The target was a bacterial DUF4440 domain-containing protein, with this sequence: MEPELILEPGLASLLDELRTLEDLYHAAFPDATLADFDRLVAPGFWETGATGRRYSRVFARQVLAQRPGRPDPGTWQTDQHHLQRVSEDVWLLTYRLRQPGRVTRRMTLWRREAGRWQAVYHQGTVVAG

Its site was largely helical, mixing charged side chains with leucines, and was bordered by loops and strands. The binder was an antibody Fv, numbered here sequentially along each chain, which began as: VH: QVQLQESGPGLVKPSQTLSLTCSFSGFSLNSLFLFLGWIRQPSGKGLEWLAYINRSNYAFYNPSLKSRLTISKDTSKNQVSLKITSVTAADTAVYFCARLDIEKGLYWGQGTLVTVSS VL: DIQMTQSTSSLSASVGDRVTITCRASQRISKKLAWYQQKPGKAVKLLIYYANKLESGVPSRFSGSGSGTDYTLTISSLQQEDFATYFCQQPSISSSTFGQGTKLEIK

A model of the two together, with the target as the first chain:
């Protein structure tokens, strides 16, 4: 059975904040600087792509630095956001990403450190079928 | 030093469009996480957030006013602007330009009074 | 939406008094709360951010505390220049909300 994900009371503002940081990172990043990346992405960050390939922080940073152009903002269409506390300062954001020809489920671990949120890990999974 | 200076019409007639401009200095929009925006204060009332915009034109609007608001910027002139359509006497307020640091809070201009009166 | 409530609209106090101003959020805000000082004819000034952190250039007699839904601003020894209106705010790019303000008046 599919899970029934209900946002815990009192988390609406935090969910809005973290999904906004997520969206700014992914939707606005053609204009992003390496300083923006370093501000948003934790030193130990890594990610798993939707097909299972793993990417280091160094590689992700290089991809940002070498990006030839801006992706169409409309190709980053997300819904089904859910937020869950892992610990006091570590939170799991999950959502569905719709792209032409592909649907994936995404997760990002966000860590708060001295009032600042940074992404620790990101993973995509292709929705089959 | 961070400076924000509002400029507005002073007086606007009902049903017209209110246009405001803010000139800023002492910083640049060089981060996706810096926002410029507008907050207003009707006489004898509290503060009401209107809109924010960042360097990539990612904009956020107060939902109760969204249909009447347009925020924009001109980076070459270090300016941010707000338009409010179809104004009424309820839009009479002091309008503040502000810079938002999402991890701290707001850094404010002096404010400019706009009166909506026939 | 989160509402911020300052239940006291005005306070009277004398120079040298210790003054406490309160702010309550309608739900938990994880210390994401700022305090501002507003004087007529002057730009609004940030005093405290993240509930208890003092902004640069703000006198040390100002302090903030609180967690969850309940927050306070304290002025340890009131000075003549501290008579002003004080606002709390939960900063957010999508939903910035302010308390109604507390006017601090000279007794």
């Amino acid at each position: 059975m599919e899970p029934e994900l209900i946002l815990e009371p009192g988390l609406a503002s935090l969910l809005d904040e973290l999904r906004t940081l997520e969206d700014l990172y992914h939707a606005a990043f053609p204009d992003a600087t390496l300083a923006d990346f370093d501000r948003l992405v934790a030193p130990g960050f890594w990610e798993t792509g939707a097909t299972g390939r793993r990417y280091s922080r160094v590689f992700a940073r290089q991809v940002l630095a070498q990006r030839p152009g801006r992706p169409d903002p409309g190709t980053w269409q997300t819904d089904q956001h859910h937020l869950q506390r892992v610990s006091e300062d570590v939170w799991l954001l999950t959502y569905r990403l719709r792209q032409p020809g592909r649907v994936t489920r995404r997760m990002t671990l966000w860590r708060r450190e001295a009032g600042r949120w940074q992404a620790v890990y990101h993973q995509g999974t292709v929705v089959a079928g | 030093q961070v400076q924000l200076q509002e400029s507005g019409p002073g007086l606007v007639k009902p049903s017209q469009t209110l246009s405001l401009t803010c000139s800023f200095s002492g910083f640049s929009l060089n981060s996706l996480f810096l926002f410029l925006g507008w907050i207003r204060q009707p006489s004898g009332k509290g503060l009401e957030w209107l809109a924010y915009i960042n360097r990539s034109n990612y904009a956020f609007y107060n939902p109760s006013l969204k249909s009447r608001l347009t925020i924009s910027k001109d980076t070459s002139k270090n300016q941010v602007s707000l338009k409010i359509t179809s104004v009424t006497a309820a839009d009479t307020a002091v309008y503040f330009c502000a810079r938002l640091d999402i991890e701290k809070g707001l850094y404010w201009g002096q404010g400019t009074l706009v009166t909506v009166s026939s | 939406d989160i509402q911020m409530t300052q239940s006291t609209s005005s306070l009277s106090a004398s120079v040298g008094d210790r003054v406490t101003i309160t702010c309550r959020a309608s739900q938990r805000i994880s210390k994401k709360l700022a305090w501002y000082q507003q004087k007529p004819g002057k730009a609004v000034k940030l005093l405290i951010y993240y509930a208890n952190k003092l902004e640069s250039g703000v006198p040390s007699r100002f302090s903030g505390s609180g967690s969850g839904t309940d927050y306070t601003l304290t002025i340890s020894s009131l000075q003549q220049e501290d008579f002003a209106t004080y606002f709390c705010q939960q900063p957010s790019i999508s939903s910035s909300t302010f308390g109604q303000g507390t006017k601090l008046e000279i007794k």

In the starting design, the first heavy-chain loop lay against target Leu21, Leu24, Asp36 and Leu40. Heavy-chain Glu103 formed salt bridges with target Arg39 and Arg116, and light-chain Lys32 formed one with target Glu17. Each candidate was compared with the incumbent, the best design up to that point. All structures and binding effects were model predictions, and experiments might show otherwise.

The first candidate had leucine in place of heavy-chain Ser31, which hydrogen-bonded to target Asp36, and threonine in place of light-chain Gln27, which rested against target Gly10. Grafting these mutations onto the incumbent greatly loosened its predicted grip. No reliable pose emerged. Leucine's side chain could not have kept the serine's hydrogen bond, but either mutation might have been responsible.

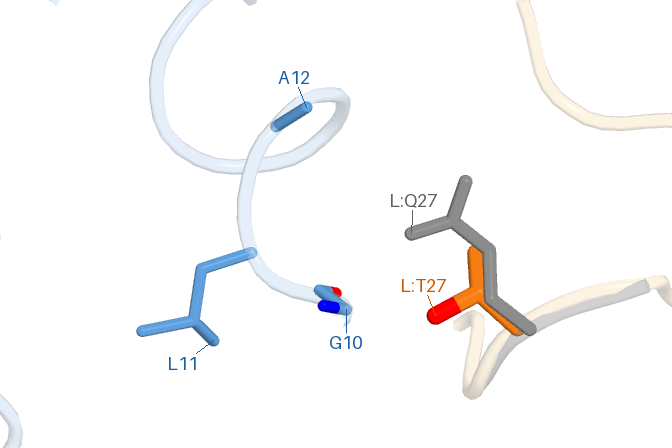
Threonine (orange) in place of light-chain Gln27 (gray) near target Gly10, Leu11 and Ala12 (blue), with the candidate laid onto the earlier pose. These views use one predicted model apiece and draw its polar contacts as dashes; some don't hold up in repeat predictions, and the text doesn't count them.

The next candidate carried asparagine in place of heavy-chain Ser56, a hydrogen-bond partner of target Asp31. In this variant, predicted recognition of the target was poorer than in the incumbent. Its placement was uncertain, though the longer amide may have fitted badly where the small hydroxyl had sat.

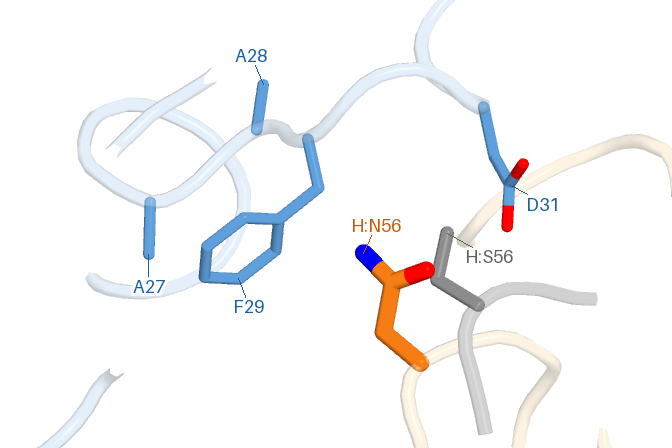
Asparagine in place of heavy-chain Ser56, with target Ala28, Phe29 and Asp31.

Lysine in place of heavy-chain Leu32 was paired with aspartate in place of light-chain Ser30. The leucine had nestled against target Ala28, Phe29, Ala32 and Asp36, while the serine grazed target Arg112. Introduced into this binder, the pair was a major setback for computed binding. The complex could not be modelled with confidence. Burying a charge on a largely nonpolar patch was a plausible cost, although the lysine was never tested alone.

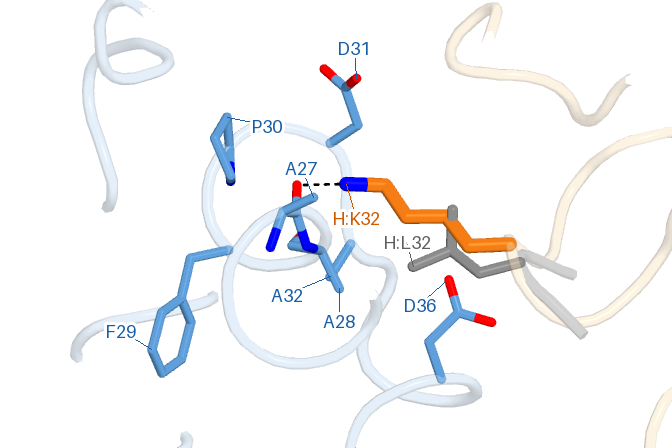
Lysine in place of heavy-chain Leu32, with target Ala28, Phe29, Ala32 and Asp36.

Another candidate put aspartate in place of heavy-chain Ser31, beside target Asp36, and serine in place of heavy-chain Phe33, whose ring touched target Leu21, Leu24, Asp36, Arg39 and Leu40. Together they sharply weakened the modelled hold on the target. There was no dependable pose to inspect, but repulsion between the two aspartates and loss of hydrophobic contact were both reasonable explanations.

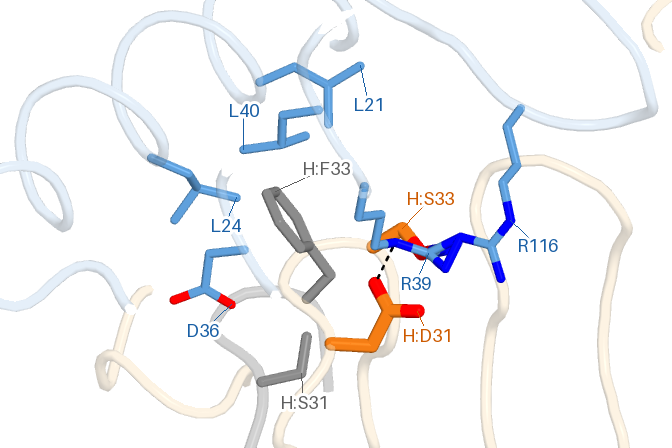
Aspartate and serine in place of heavy-chain Ser31 and Phe33, with target Leu21, Leu24, Asp36, Arg39 and Leu40.

Glycine in place of heavy-chain Ser56 came with alanine in place of light-chain Tyr50, removing side chains that had met target Asp31 and Gly115, respectively. Recognition was predicted to fall below that of the incumbent, still the starting design. The binding geometry was unresolved, so a lost hydrogen bond and lost aromatic contact remained only possible causes.

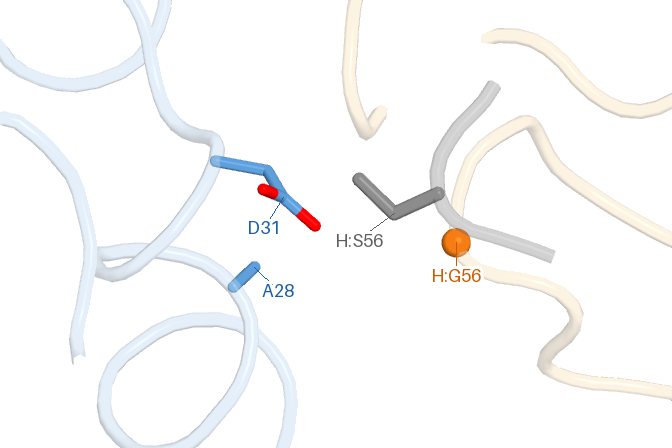
Glycine in place of heavy-chain Ser56, with target Ala28 and Asp31.

Two earlier mutations were then combined: asparagine in place of heavy-chain Ser56, which bonded to target Asp31, and aspartate in place of light-chain Ser30, which brushed target Arg112. The combination was a large improvement for predicted binding and became the incumbent. The antibody shifted on the site, light-chain Asp30 formed a salt bridge with target Arg85, and heavy-chain Asn56 just reached target Phe29. Heavy-chain Phe60 also came against target Asp16.

Since the asparagine alone had been unfavorable, the aspartate made the difference in this background, probably by matching a basic patch. It had not been enough alongside heavy-chain Lys32, which showed how one mutation's value could be hidden by its companion.

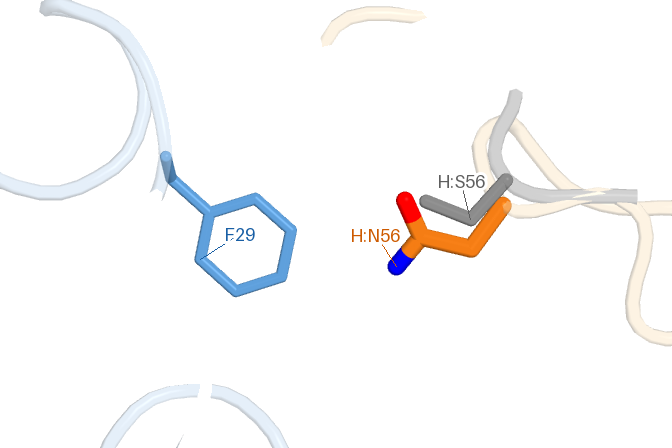
Asparagine in place of heavy-chain Ser56 near target Phe29, with the earlier binder laid onto the candidate's pose.

Next came asparagine in place of light-chain Ser94, which lay against target Asp16 and hydrogen-bonded to it. Adding this mutation to the incumbent loosened its computed grip considerably. The asparagine still touched Asp16 but made no hydrogen bond, and heavy-chain Leu32 lost contact with target Leu21. The position apparently depended on the short reach of a hydroxyl, with polarity alone being insufficient.

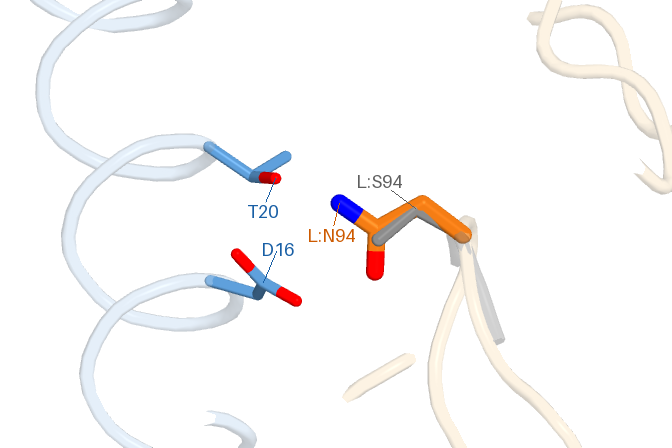
Asparagine in place of light-chain Ser94 near target Asp16 and Thr20, with the earlier binder laid onto the candidate's pose.

Leucine in place of heavy-chain Phe33 removed a ring that by then contacted target Leu21, Arg39 and Leu40. In this variant, predicted recognition improved over the incumbent, and the leucine was carried forward. It touched only Arg39, while heavy-chain Arg55 gained a salt bridge with target Asp31. The leucine's own contacts did not explain the gain. Perhaps a smaller side chain that remained hydrophobic let the neighboring loop settle more favorably.

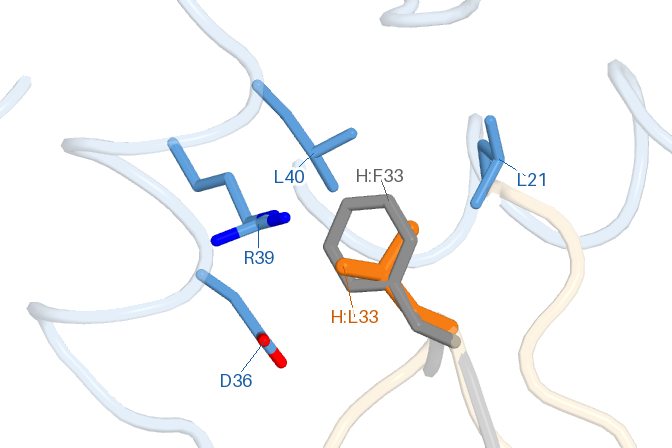
Leucine in place of heavy-chain Phe33, with target Leu21, Asp36, Arg39 and Leu40.

Histidine in place of heavy-chain Phe60 was tried with aspartate in place of light-chain Tyr50. The phenylalanine had covered target Asp16 and Thr20, and the tyrosine target Ala114 and Gly115. These mutations were a severe setback for modelled binding. Yet the histidine kept the Asp16 contact and hydrogen-bonded to Thr20, and the aspartate paired with target Arg116. Elsewhere, heavy-chain Ile102 left target Glu17 and Leu21, and light-chain Asp30 approached the like charge of target Asp89. The new polar bonds seemingly did not repay the lost packing.

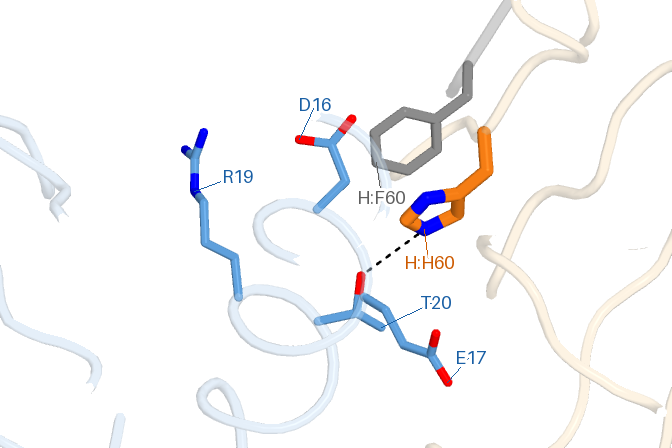
Histidine in place of heavy-chain Phe60, with target Asp16, Glu17, Arg19 and Thr20.

A further candidate had valine in place of heavy-chain Phe60, the ring over target Asp16 and Thr20, and lysine in place of light-chain Ser92, which lightly touched target Ser13. Grafted onto the incumbent, they left its predicted grip much weaker. The pose moved, the valine found no lasting contact, and the lysine only skimmed Asp16. Valine was probably too short to stand in for the ring, although the lysine could also have contributed.

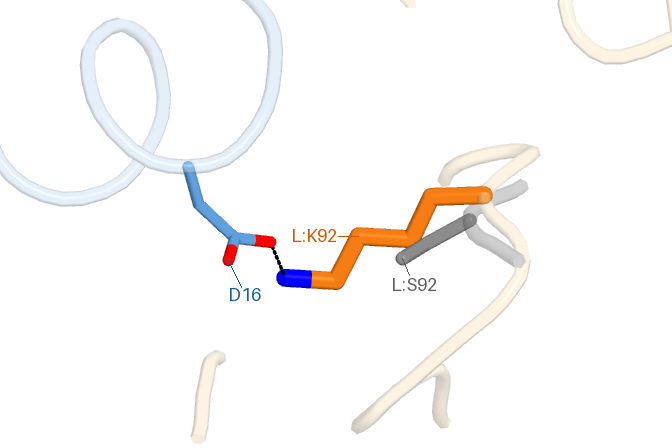
Lysine in place of light-chain Ser92 near target Asp16, with the earlier binder laid onto the candidate's pose.

Isoleucine in place of heavy-chain Phe35 altered a residue that leaned on target Thr20. Computed recognition in this variant was far poorer than in the incumbent. The isoleucine did not consistently reach the target, heavy-chain Tyr58 lost its contact with Thr20, and heavy-chain Arg55 lost its salt bridge with target Asp31. This suggested that the ring both met the helix and supported the second heavy-chain loop, roles that a smaller, branched side chain could not fill.

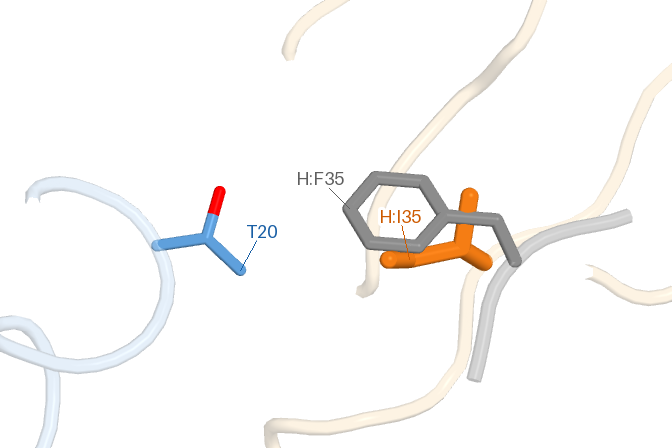
Isoleucine in place of heavy-chain Phe35, with target Thr20.

Arginine in place of heavy-chain Tyr58 was accompanied by lysine in place of heavy-chain Ala59. The tyrosine had touched target Thr20 and hydrogen-bonded to target Asp23, whereas the alanine had no stable contact. Introduced together, they were an improvement for predicted binding, and both entered the incumbent. The arginine still lay along Thr20 and Asp23 and now formed a salt bridge with the latter, which plausibly outweighed its closeness to target Arg19. The lysine made no steady contact, but an indirect contribution could not be excluded.

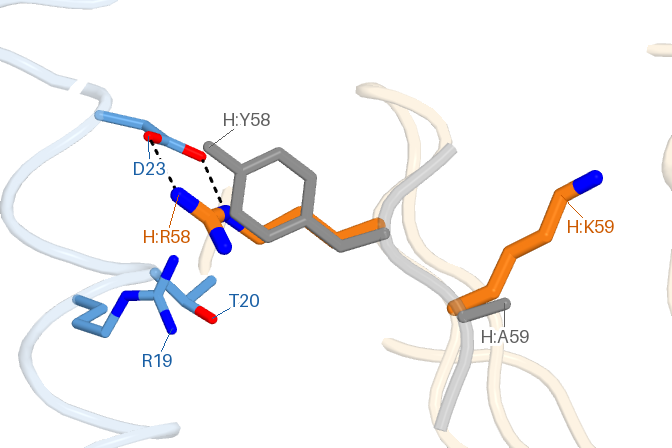
Arginine and lysine in place of heavy-chain Tyr58 and Ala59, with target Arg19, Thr20 and Asp23.

The following candidate placed isoleucine at heavy-chain Leu36, which had no regular target contact, and lysine in place of heavy-chain Arg55, the salt-bridge partner of target Asp31. These mutations left the modelled grip about unchanged, and the incumbent stayed. The lysine paired with target Asp36 instead, the isoleucine remained out of contact, and heavy-chain Leu32 picked up target Leu21 and Leu40. One salt bridge appeared to substitute for another.

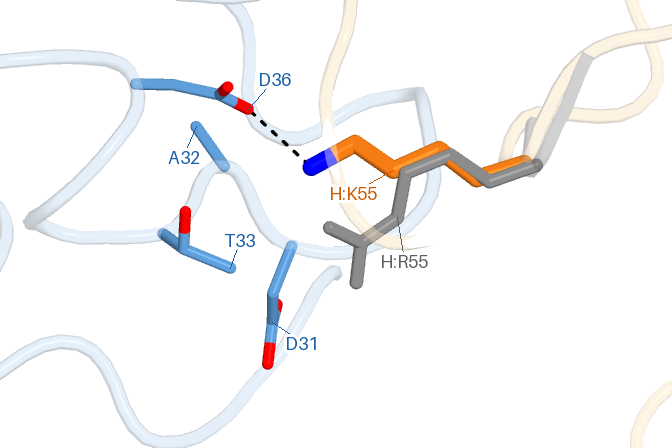
Lysine in place of heavy-chain Arg55, with target Asp31, Thr33 and Asp36.

Tyrosine was then put back in place of heavy-chain Arg58, which paired with target Asp23, along with asparagine in place of heavy-chain Phe60, which rested on target Asp16. Recognition was predicted to be much poorer than in the incumbent. The tyrosine recovered its hydrogen bond to Asp23, but the asparagine held no contact, and heavy-chain Phe35 came away from target Thr20. Because earlier incumbents had tolerated the tyrosine, losing the phenylalanine was the likelier main cause.

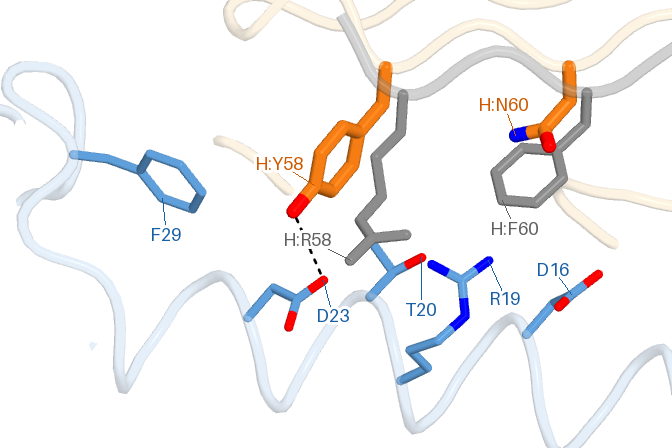
Tyrosine and asparagine in place of heavy-chain Arg58 and Phe60, with target Asp16, Arg19, Thr20 and Asp23.

Phenylalanine in place of heavy-chain Leu29, which did not steadily touch the target, was combined with lysine in place of heavy-chain Arg55, still paired with target Asp31. The change was roughly neutral for computed binding and was not kept. The phenylalanine stayed out of contact, the lysine again turned to target Asp36, and heavy-chain Leu32 again gained target Leu21 and Leu40. Either basic residue seemed to serve near these two aspartates.

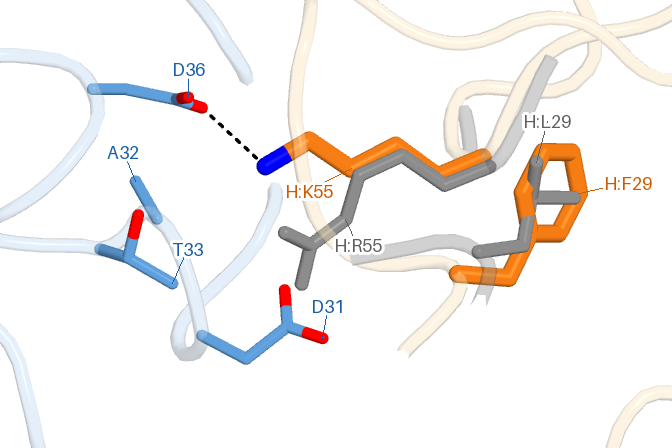
Phenylalanine and lysine in place of heavy-chain Leu29 and Arg55, with target Asp31, Thr33 and Asp36.

The best design overall therefore carried heavy-chain Leu33, Asn56, Arg58 and Lys59, together with light-chain Asp30. It was predicted to bind far better than the start, with a confidently modelled interface, and its sequence was: VH: QVQLQESGPGLVKPSQTLSLTCSFSGFSLNSLLLFLGWIRQPSGKGLEWLAYINRNNRKFYNPSLKSRLTISKDTSKNQVSLKITSVTAADTAVYFCARLDIEKGLYWGQGTLVTVSS VL: DIQMTQSTSSLSASVGDRVTITCRASQRIDKKLAWYQQKPGKAVKLLIYYANKLESGVPSRFSGSGSGTDYTLTISSLQQEDFATYFCQQPSISSSTFGQGTKLEIK

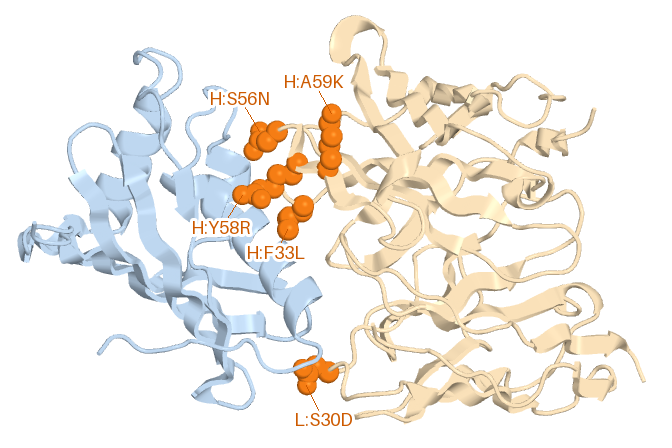
The whole final complex, with the target pale blue, the binder pale orange, and side chains differing from the start as orange spheres.

Taken together, the predictions favored complementary charges around a well-packed helix face. They preferred an acid at light-chain position 30, facing target Arg85 and Arg112, and accepted arginine or lysine at heavy-chain position 55, near target Asp31 and Asp36. Heavy-chain Arg58, facing target Asp23, was favored together with Lys59. Heavy-chain Glu103 and light-chain Lys32 supplied further salt bridges but were never varied.

For packing, the predictions favored phenylalanine at heavy-chain position 35, against target Thr20, and leucine at heavy-chain position 33, against target Arg39. They also favored a small hydroxyl at light-chain position 94 to bond with target Asp16. Heavy-chain Ser31, Leu32 and Phe60 and light-chain Tyr50 looked worth keeping, although that evidence came only from paired mutations. The changes to avoid were replacing the rings over target Asp16 and Thr20, putting charges into the first heavy-chain loop, and trading established packing for a new polar bond.